The surface this antibody Fv covers on an archaeal thioredoxin runs from the tryptophan and prolines around the active-site cysteines, across a loop bearing a methionine, to a neighbouring helix and the edge of a strand.

Target sequence: MRGEPEKPSIWRDGEVVELNEANFDEAISKASKPVLIDFWAVWCPPCMVMSPIVEELARDYAGRAYFAKVNVDENQRLALRFRVMSIPSFLLFKDGRLIDRVVGAVGRGGLEAMLRRVL

Starting design: VH: QVQLQQSGAEVKKPGSSVKVSCKASGGTFSKSFISWVRQAPGQGLEWMGGIVPILGTTNYAQKFQGRVTITADESTSTAYMELSSLRSEDTAVYYCAQTGLYQNYFLYWGKGTLVTVSS VL: SYVLTQPPSASGTPGQRVAISCSGSNSNIGNQGAHWYQQLPGAAPKLLIYSNNQRPSGVPDRFSGSNSGTSASLAISRLQSEDEADYYCAAFDHILLVWVFGGGTKVTVL

Co-folded model of the target and the binder:
């Protein structure tokens, strides 16, 4: 045996998990379900419109997908790494890989169309 | 209102480089998207690339990959476009243009900088 | 070649309606909408229509935009001599993370 138990996953069904530069790679590598990530900032009014929609989706898709957010002011290296050029940006990961993105306040319908690609 | 002031016209020899500046005033430079768009004589508009100053994110059109470098100086609210290995077909008017991070259209345009490449 | 497809020219007499088509794809016009820029002779481009059908302040209401699927259209009603210009459609491509333009349409007022 390796001696230490594996850490619990950061992922919680029904919740929007906060990711940052320190936990991003581990979180994505350990995700057993598709992950939708909201790249946002407090000074972005369309981001504020979309935030409650992402929270609703997290509840409605509990057990089928994970949901997360990244504050770009606090995580500029992640924004650079994923070439975030506009906010909000929604990045879809599956099996540790970025497979889709959607840019702008596309509403619930836009995000559900994105999720249908992996569910 | 945002105003975009560009550097003056330049005459260059083939094989050299040019660096054009675009100074923004009257708005938020860092939380914007600054693009470079060129227009050869008698031709249409061609997007070259752009930068998000606060994030450091750059993207370039594939045609210009490897020859164009776009940078931003937040302290002076100035973006730069450097095009290397100039050819005669690079003779064009070079415009800078700006949008906000949550908009995908160019509301503000500079007056253009004529770059002439001739032997 | 240009990613978005426009006719190279259009013409009309004063008072007529002129329409300019623009064809794109799902990753640009279909997802992100289309924008239109007017370029008067010797001038920088100017935003004319954004997000398919929105007019910025100061643009006359005889300019209108529409879209269907992956295509967009600019209409100029009550054509006037000062509308003689080049017109470009544009869109952001949300997959490639680039802006794309049409080749432009030269509108001539006869």
């Amino acid at each position: 045996m390796r001696g230490e138990p594996e850490k619990p996953s950061i992922w919680r069904d029904g919740e929007v998990v906060e990711l940052n530069e320190a936990n991003f790679d581990e979180a994505i590598s350990k995700a057993s379900k598709p992950v939708l990530i909201d790249f946002w900032a407090v000074w972005c009014p369309p981001c504020m419109v979309m935030s409650p929609i992402v929270e609703e989706l997290a509840r409605d898709y509990a057990g089928r997908a994970y949901f997360a957010k990244v504050n770009v002011d606090e995580n500029q290296r992640l924004a650079l790494r994923f070439r975030v050029m506009s906010i909000p940006s929604f990045l879809l990961f599956k099996d540790g890989r970025l497979i889709d993105r959607v840019v702008g306040a596309v509403g619930r319908g836009g995000l559900e169309a994105m999720l249908r690609r992996v569910l | 209102q945002v105003q975009l002031q560009q550097s003056g016209a330049e005459v260059k020899k083939p094989g050299s480089s040019v660096k054009v500046s675009c100074k923004a005033s009257g708005g938020t430079f860092s939380k914007s998207f600054i693009s470079w768009v060129r227009q050869a004589p008698g031709q249409g508009l061609e997007w070259m690339g752009g930068i998000v100053p606060i994030l450091g994110t750059t993207n370039y059109a594939q045609k210009f990959q490897g020859r164009v470098t776009i940078t931003a100086d937040e302290s002076t609210s100035t973006a730069y476009m450097e095009l290397s290995s100039l050819r005669s077909e690079d003779t064009a008017v070079y415009y800078c243009a700006q949008t906000g991070l949550y908009q995908n259209y160019f509301l503000y345009w500079g007056k253009g900088t004529l770059v002439t490449v001739s032997s | 070649s240009y990613v978005l497809t426009q006719p190279p020219s259009a013409s009309g007499t004063p008072g007529q309606r002129v329409a300019i088509s623009c064809s794109g794809s799902n990753s640009n016009i279909g997802n992100q909408g289309a924008h239109w820029y007017q370029q008067l002779p010797g001038a920088a481009p100017k935003l004319l229509i954004y997000s398919n059908n929105q007019r910025p302040s100061g643009v006359p209401d005889r300019f209108s935009g529409s879209n269907s699927g992956t295509s967009a259209s600019l209409a100029i009603s009550r054509l006037q001599s000062e509308d003689e210009a080049d017109y470009y459609c544009a869109a952001f491509d949300h997959i490639l993370l680039v802006w794309v333009f049409g080749g432009g349409t030269k509108v001539t007022v006869l």

All structures and binding changes here come from a computer model's assessment of each interface, not from measurement. Numbering is sequential along each chain. Antibody residues carry VH or VL, and all others belong to the target.

## Variant 1: CDR-H3 and CDR-L3

VH Tyr102Arg with VL His94Asn/Leu97Pro is predicted to weaken binding sharply. In the parent, here the starting design, VH Tyr102 lies against Trp43, Cys44, Pro45 and Pro46. VL His94 hydrogen-bonds to the Arg101 backbone, and VL Leu97 rests on Arg83 and Arg101. The variant cannot be placed reliably. Arginine may suit the nonpolar active-site patch poorly, but either VL mutation could also be responsible.

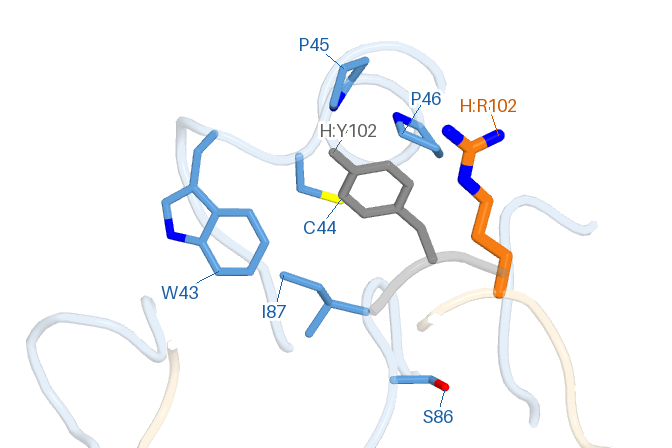
VH Tyr102Arg beside Trp43, Cys44, Pro45 and Pro46, with the old side chain gray, the new one orange and target residues blue. Each close-up shows one of several predicted models, with close polar atoms joined by dashes; the text goes by what most predictions agree on, which may be fewer bonds.

## Variant 2: CDR-H1 and CDR-L3

With VH Lys31Arg and VL Trp99Tyr, the Fv is predicted to bind more weakly. Arginine leans on Trp43 as lysine does, and either aromatic only grazes Met85. VL Phe92 even gains contact with Met85, so the contacts do not explain the loss.

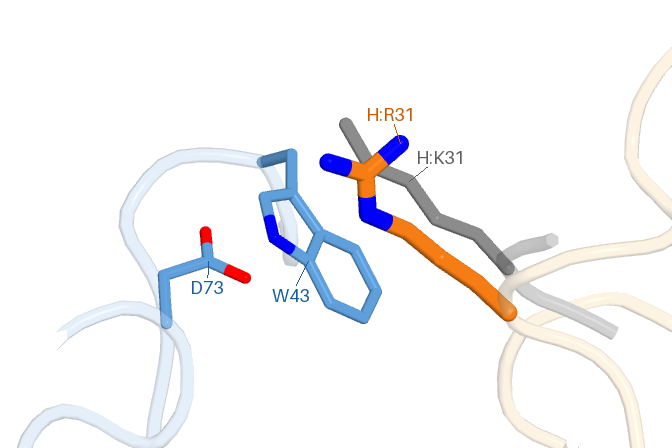
VH Lys31Arg with Trp43 and Asp73.

## Variant 3: CDR-H2 and CDR-L3

VH Leu55Tyr/Asn59Gln plus VL Phe92Ile is predicted to bind far more weakly. The parent's VH Leu55 sits on Val72 and Ala79, VH Asn59 hydrogen-bonds to Arg83 and touches Met85, and VL Phe92 just reaches Val103. No dependable pose emerges. A hydroxyl pushed into a nonpolar patch is one possible cause, and a longer amide missing its partner is another.

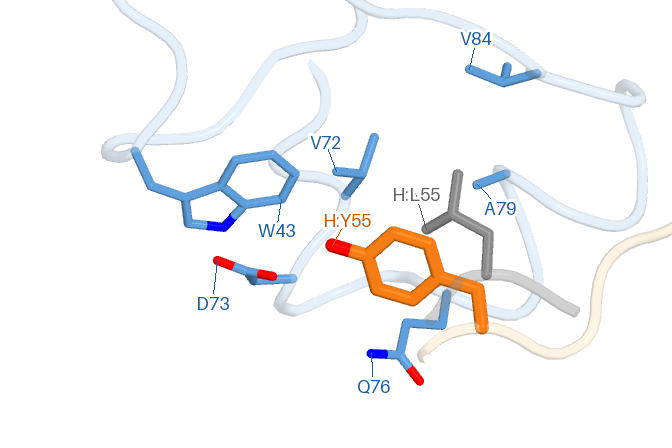
VH Leu55Tyr laid onto the parent's pose, near Val72, Gln76, Ala79 and Val84.

## Variant 4: CDR-H2, CDR-H3 and CDR-L1

VH Leu55Phe/Gln103Ile with VL Gln32Arg is predicted to strengthen binding and becomes the parent. VH Phe55 keeps Val72 and Ala79 and adds Gln76 and Val84. Nearby, VH Ile54 now meets Gln76, and the VH Thr58 backbone hydrogen-bonds to Arg83. VH Ile103 has no stable contact, where glutamine brushed Ser86.

The light chain loosens. VL Arg32 only skims Val103, Gly104 and Val106, without glutamine's hydrogen bond to the Val103 backbone. VL His94 loses its bond to Arg101, and VL Leu97 leaves Arg83. Fuller coverage of the helix by the phenyl ring plausibly outweighs these losses, though no mutation is tested alone.

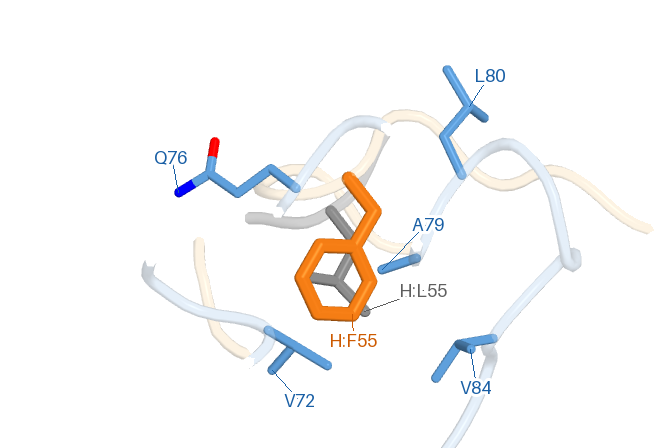
VH Leu55Phe among Val72, Gln76, Ala79, Leu80 and Val84.

## Variant 5: charges in CDR-H2

VH Phe55Arg/Thr57Glu is predicted to weaken binding greatly, and its placement is uncertain. Besides removing the ring, it replaces a threonine that contacts Arg83 and Val84 and hydrogen-bonds to the Val84 backbone. Glutamate near Arg83 may look attractive, but a carboxylate cannot donate a hydrogen bond as a hydroxyl can, and burying either new charge is probably costly.

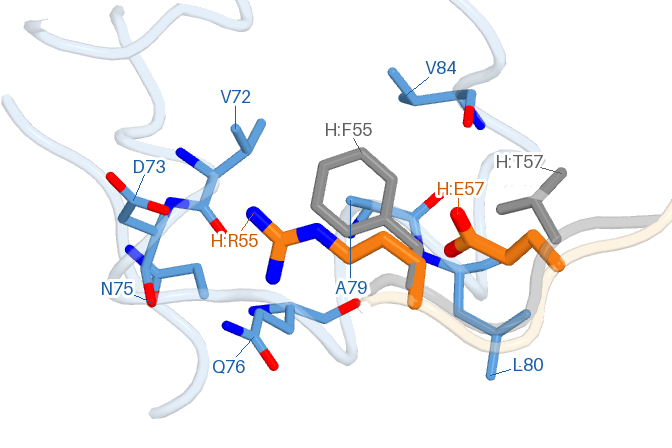
VH Phe55Arg/Thr57Glu laid onto the parent's pose, with Val72, Gln76, Ala79, Leu80 and Val84.

## Variant 6: CDR-H1 and CDR-H2

The Fv carrying VH Lys31Arg/Ile54Met is predicted to bind more tightly, and both mutations are kept. Where isoleucine touches only Gln76, VH Met54 spans Trp43, Asp73 and Gln76, and neighbouring VH Phe55 picks up Leu80. VH Arg31 simply retains the Trp43 contact. Methionine's longer, flexible side chain is the likelier explanation, although the two changes are not separated.

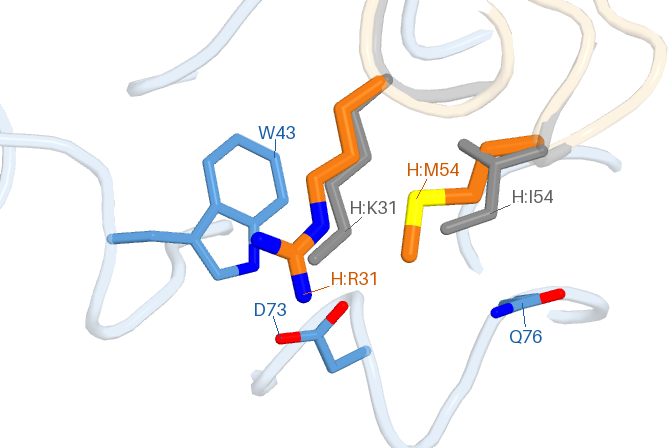
VH Lys31Arg/Ile54Met with Trp43, Asp73 and Gln76.

## Variant 7: CDR-H2, CDR-H3 and CDR-L3

Combining VH Gly56Pro/Leu101Ile with VL Leu97Phe is predicted to weaken binding. VH Ile101 keeps leucine's Trp43 contact and backbone bond to Ile87, while adding packing against Ser86 and Ile87 and a hydrogen bond to Ser86. VL Phe97 settles more fully on Met85 and Arg101. VH Pro56, like glycine, hardly reaches Leu80, but the VH Thr58 bond to Arg83 disappears. Proline may strain CDR-H2 enough to outweigh the added contacts.

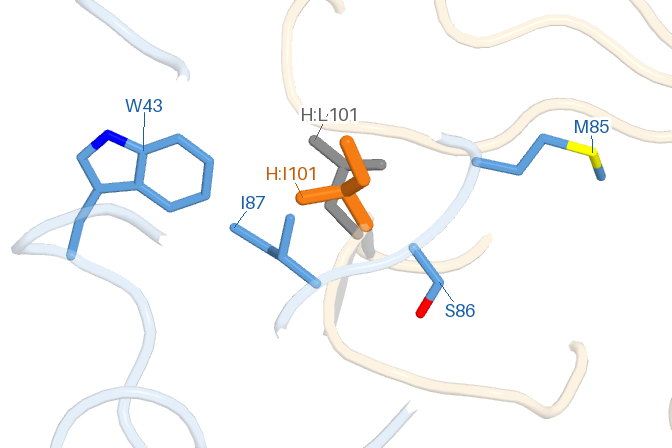
VH Leu101Ile with Trp43, Met85, Ser86 and Ile87.

## Variant 8: three aromatic positions

VH Phe33Ser/Tyr102Phe with VL Trp99Thr leaves predicted binding about the same, so the parent stays. VH Phe102 still covers Trp43 through Pro46, suggesting that the ring matters more than the hydroxyl. Both small replacements give up contact with Met85, apparently at little net cost.

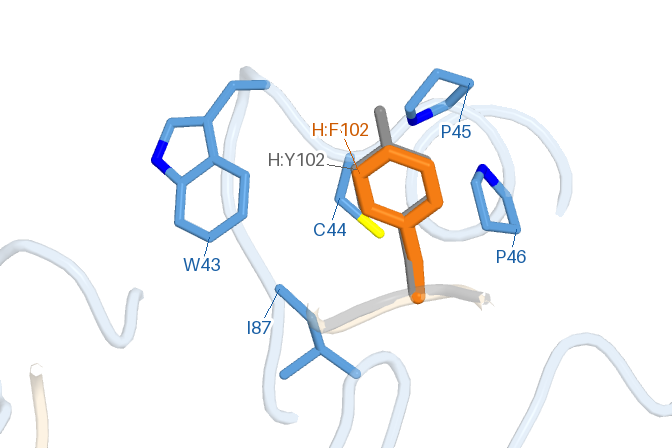
VH Tyr102Phe with Trp43, Cys44, Pro45, Pro46 and Ile87.

## Variant 9: CDR-H1 and CDR-L3

Predicted binding is essentially unchanged by VH Phe33Ser with VL Ile95Leu, and neither is kept. VL position 95 makes no lasting contact either way. Met85 loses both VH Phe33 and VL Trp99 as partners, again suggesting those contacts are dispensable. A hydrogen bond to the Val103 backbone, which VL Arg32 makes in the current parent, also goes.

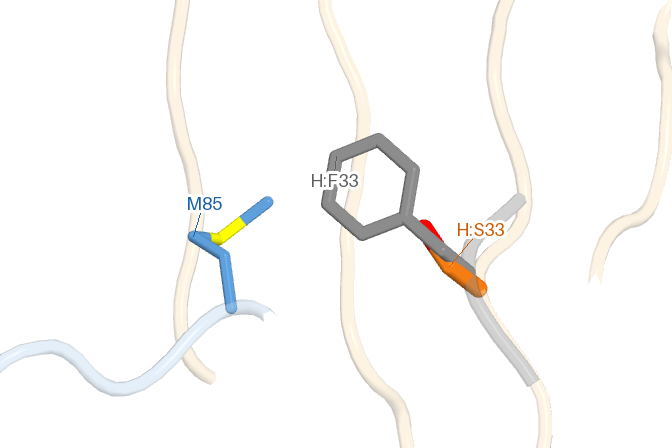
VH Phe33Ser beside Met85.

## Variant 10: CDR-H3 and CDR-L3

VH Gly100Lys with VL Trp99Tyr is predicted to bind more tightly and takes over as parent. Neither glycine nor lysine holds a target contact, and tyrosine touches Met85 less than tryptophan does. The gain appears at VH Leu101, which now nestles against Ser86 and Ile87. Replacing a flexible glycine may steady CDR-H3. VL Trp99Tyr also occurs in variant 2, with the opposite outcome, so it is no guarantee of improvement.

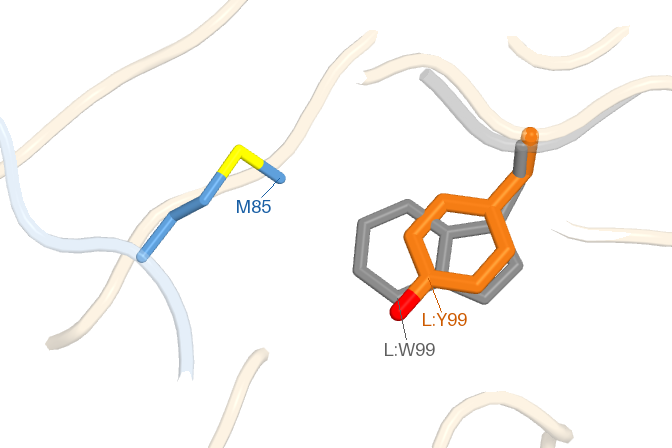
VL Trp99Tyr beside Met85.

## Variant 11: CDR-H1 and CDR-H2

Much weaker binding is predicted for VH Arg31Ser/Thr57Tyr, with no trustworthy pose. In the parent, VH Arg31 lies on Trp43, while VH Thr57 fits against Arg83, Val84 and Met85 and bonds to the Val84 backbone. Serine may be too short for the first role, and tyrosine too bulky for the second.

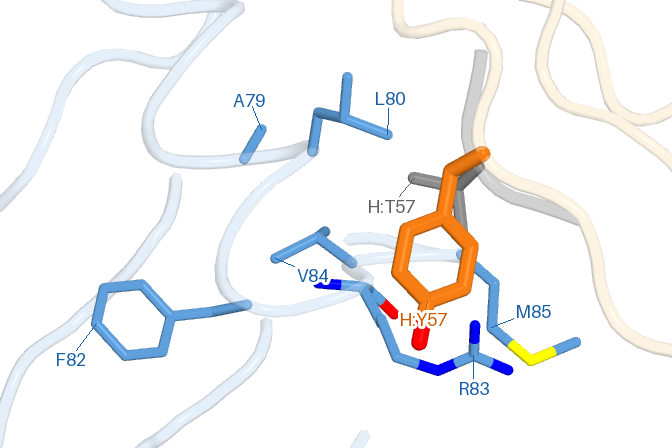
VH Thr57Tyr laid onto the parent's pose, near Arg83, Val84 and Met85.

## Variant 12: CDR-H2 and CDR-L3

VH Phe55Tyr with VL Leu97Phe is predicted to weaken binding severely, leaving the pose unresolved. VL Leu97 is peripheral in the parent, whereas VH Phe55 is surrounded by Val72, Gln76, Ala79, Leu80 and Val84. VL Phe97 still allows a defined pose in variant 7, but neither variant with VH Tyr55 has one. That suggests this mostly nonpolar site accommodates a hydroxyl poorly.

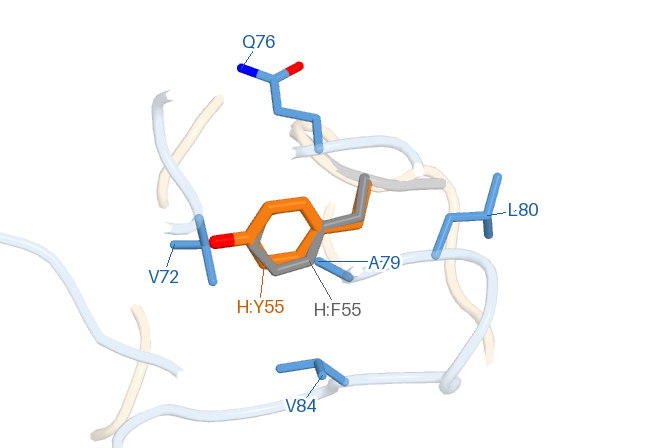
VH Phe55Tyr laid onto the parent's pose, among Val72, Gln76, Ala79, Leu80 and Val84.

## Variant 13: CDR-H3 and CDR-L1

With VH Tyr102Phe and VL Arg32Pro, the Fv is predicted to bind far more weakly. Proline touches Val103 but cannot supply arginine's hydrogen bond. The pose shifts: VH Phe102 leaves the active site for the patch around Val72, Ala79 and Leu80, and VH Arg31 and VH Met54 lose Trp43. Since VH Phe102 stays in place in variant 8, the proline or the combination is the stronger suspect.

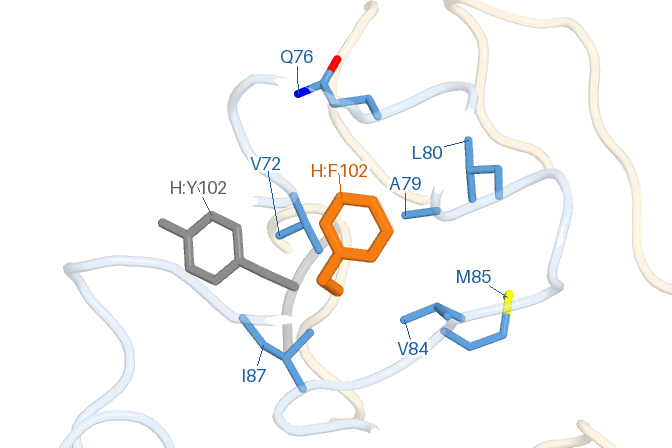
VH Tyr102Phe with the parent laid onto the new pose, near Val72, Ala79, Leu80 and Ile87.

## Variant 14: CDR-H3 and CDR-L1

VH Leu107Thr plus VL Arg32Asn is predicted to weaken binding greatly. VH position 107 has no persistent target contact before or after. The shorter VL Asn32 touches Val103 without bonding to its backbone. Despite new contacts, including a VH Asn104 hydrogen bond to Ser86, the backbone bonds from VH Thr58 to Arg83 and VH Leu101 to Ile87 are lost. Either mutation could be altering how the loops sit.

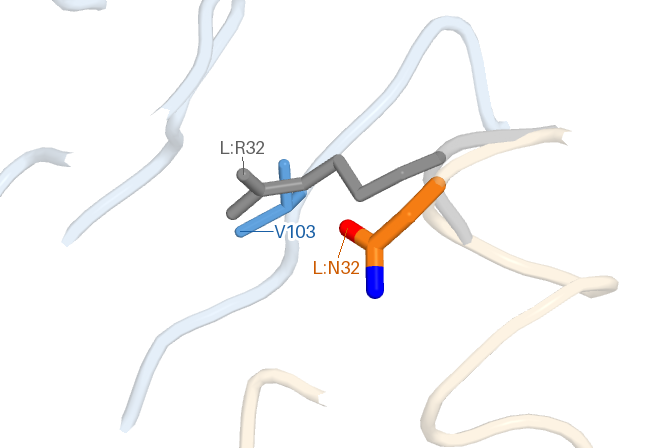
VL Arg32Asn beside Val103, with the parent laid onto the new pose.

## Variant 15: CDR-H1 and CDR-H2

VH Arg31Phe/Phe33Tyr/Asn59Gln is predicted to bind much more weakly and cannot be positioned with confidence. It changes one partner of Trp43 and two of Met85. Crowding around the methionine is plausible, and VH Asn59Gln also appears in variant 3, but the cause is not isolated.

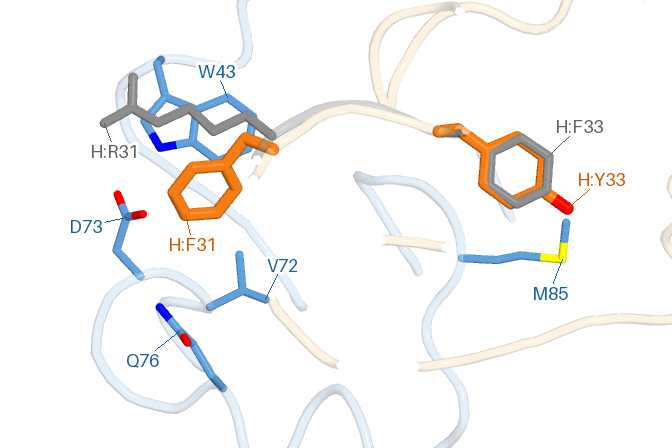
VH Arg31Phe/Phe33Tyr laid onto the parent's pose, with Trp43, Asp73 and Met85.

## What this surface favors

The best design is variant 10, predicted to bind far more tightly than the start. It carries VH Lys31Arg/Ile54Met/Leu55Phe/Gly100Lys/Gln103Ile and VL Gln32Arg/Trp99Tyr.

Final design: VH: QVQLQQSGAEVKKPGSSVKVSCKASGGTFSRSFISWVRQAPGQGLEWMGGIVPMFGTTNYAQKFQGRVTITADESTSTAYMELSSLRSEDTAVYYCAQTKLYINYFLYWGKGTLVTVSS VL: SYVLTQPPSASGTPGQRVAISCSGSNSNIGNRGAHWYQQLPGAAPKLLIYSNNQRPSGVPDRFSGSNSGTSASLAISRLQSEDEADYYCAAFDHILLVYVFGGGTKVTVL

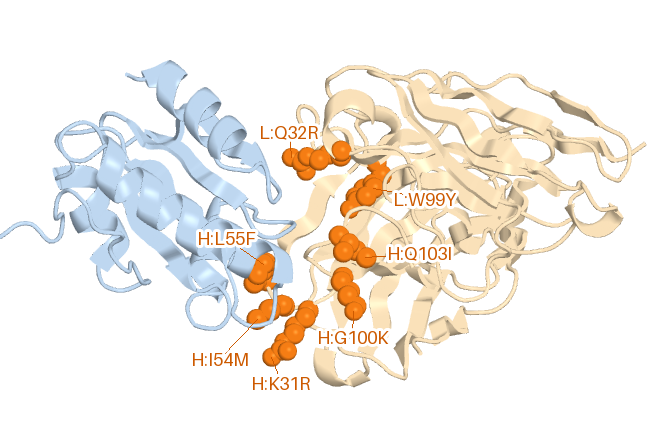
The final complex, with the target pale blue, the binder pale orange and side chains that differ from the start as orange spheres.

The predictions favor an interface carried by CDR-H2 and CDR-H3. That means phenylalanine at VH 55 against the nonpolar patch by the helix, flexible methionine at VH 54 reaching Trp43, and an aromatic ring at VH 102 over the active site. Hydrogen bonds appear to align this packing: the small hydroxyl side chain of VH Thr57 to Val84, the VH Thr58 and VH Leu101 backbones to Arg83 and Ile87, and the long VL Arg32 to Val103. The favored designs also keep a long basic residue at VH 31 against Trp43, while VH Phe33 seems replaceable by serine.

Because every variant combines mutations, the cautions are inferences. The predictions disfavor a hydroxyl or charge at VH 55, proline at VH 56, bulk or charge at VH 57, glutamine at VH 59, arginine at VH 102, and proline or asparagine at VL 32. They also argue against adding contacts at the expense of the backbone hydrogen bonds.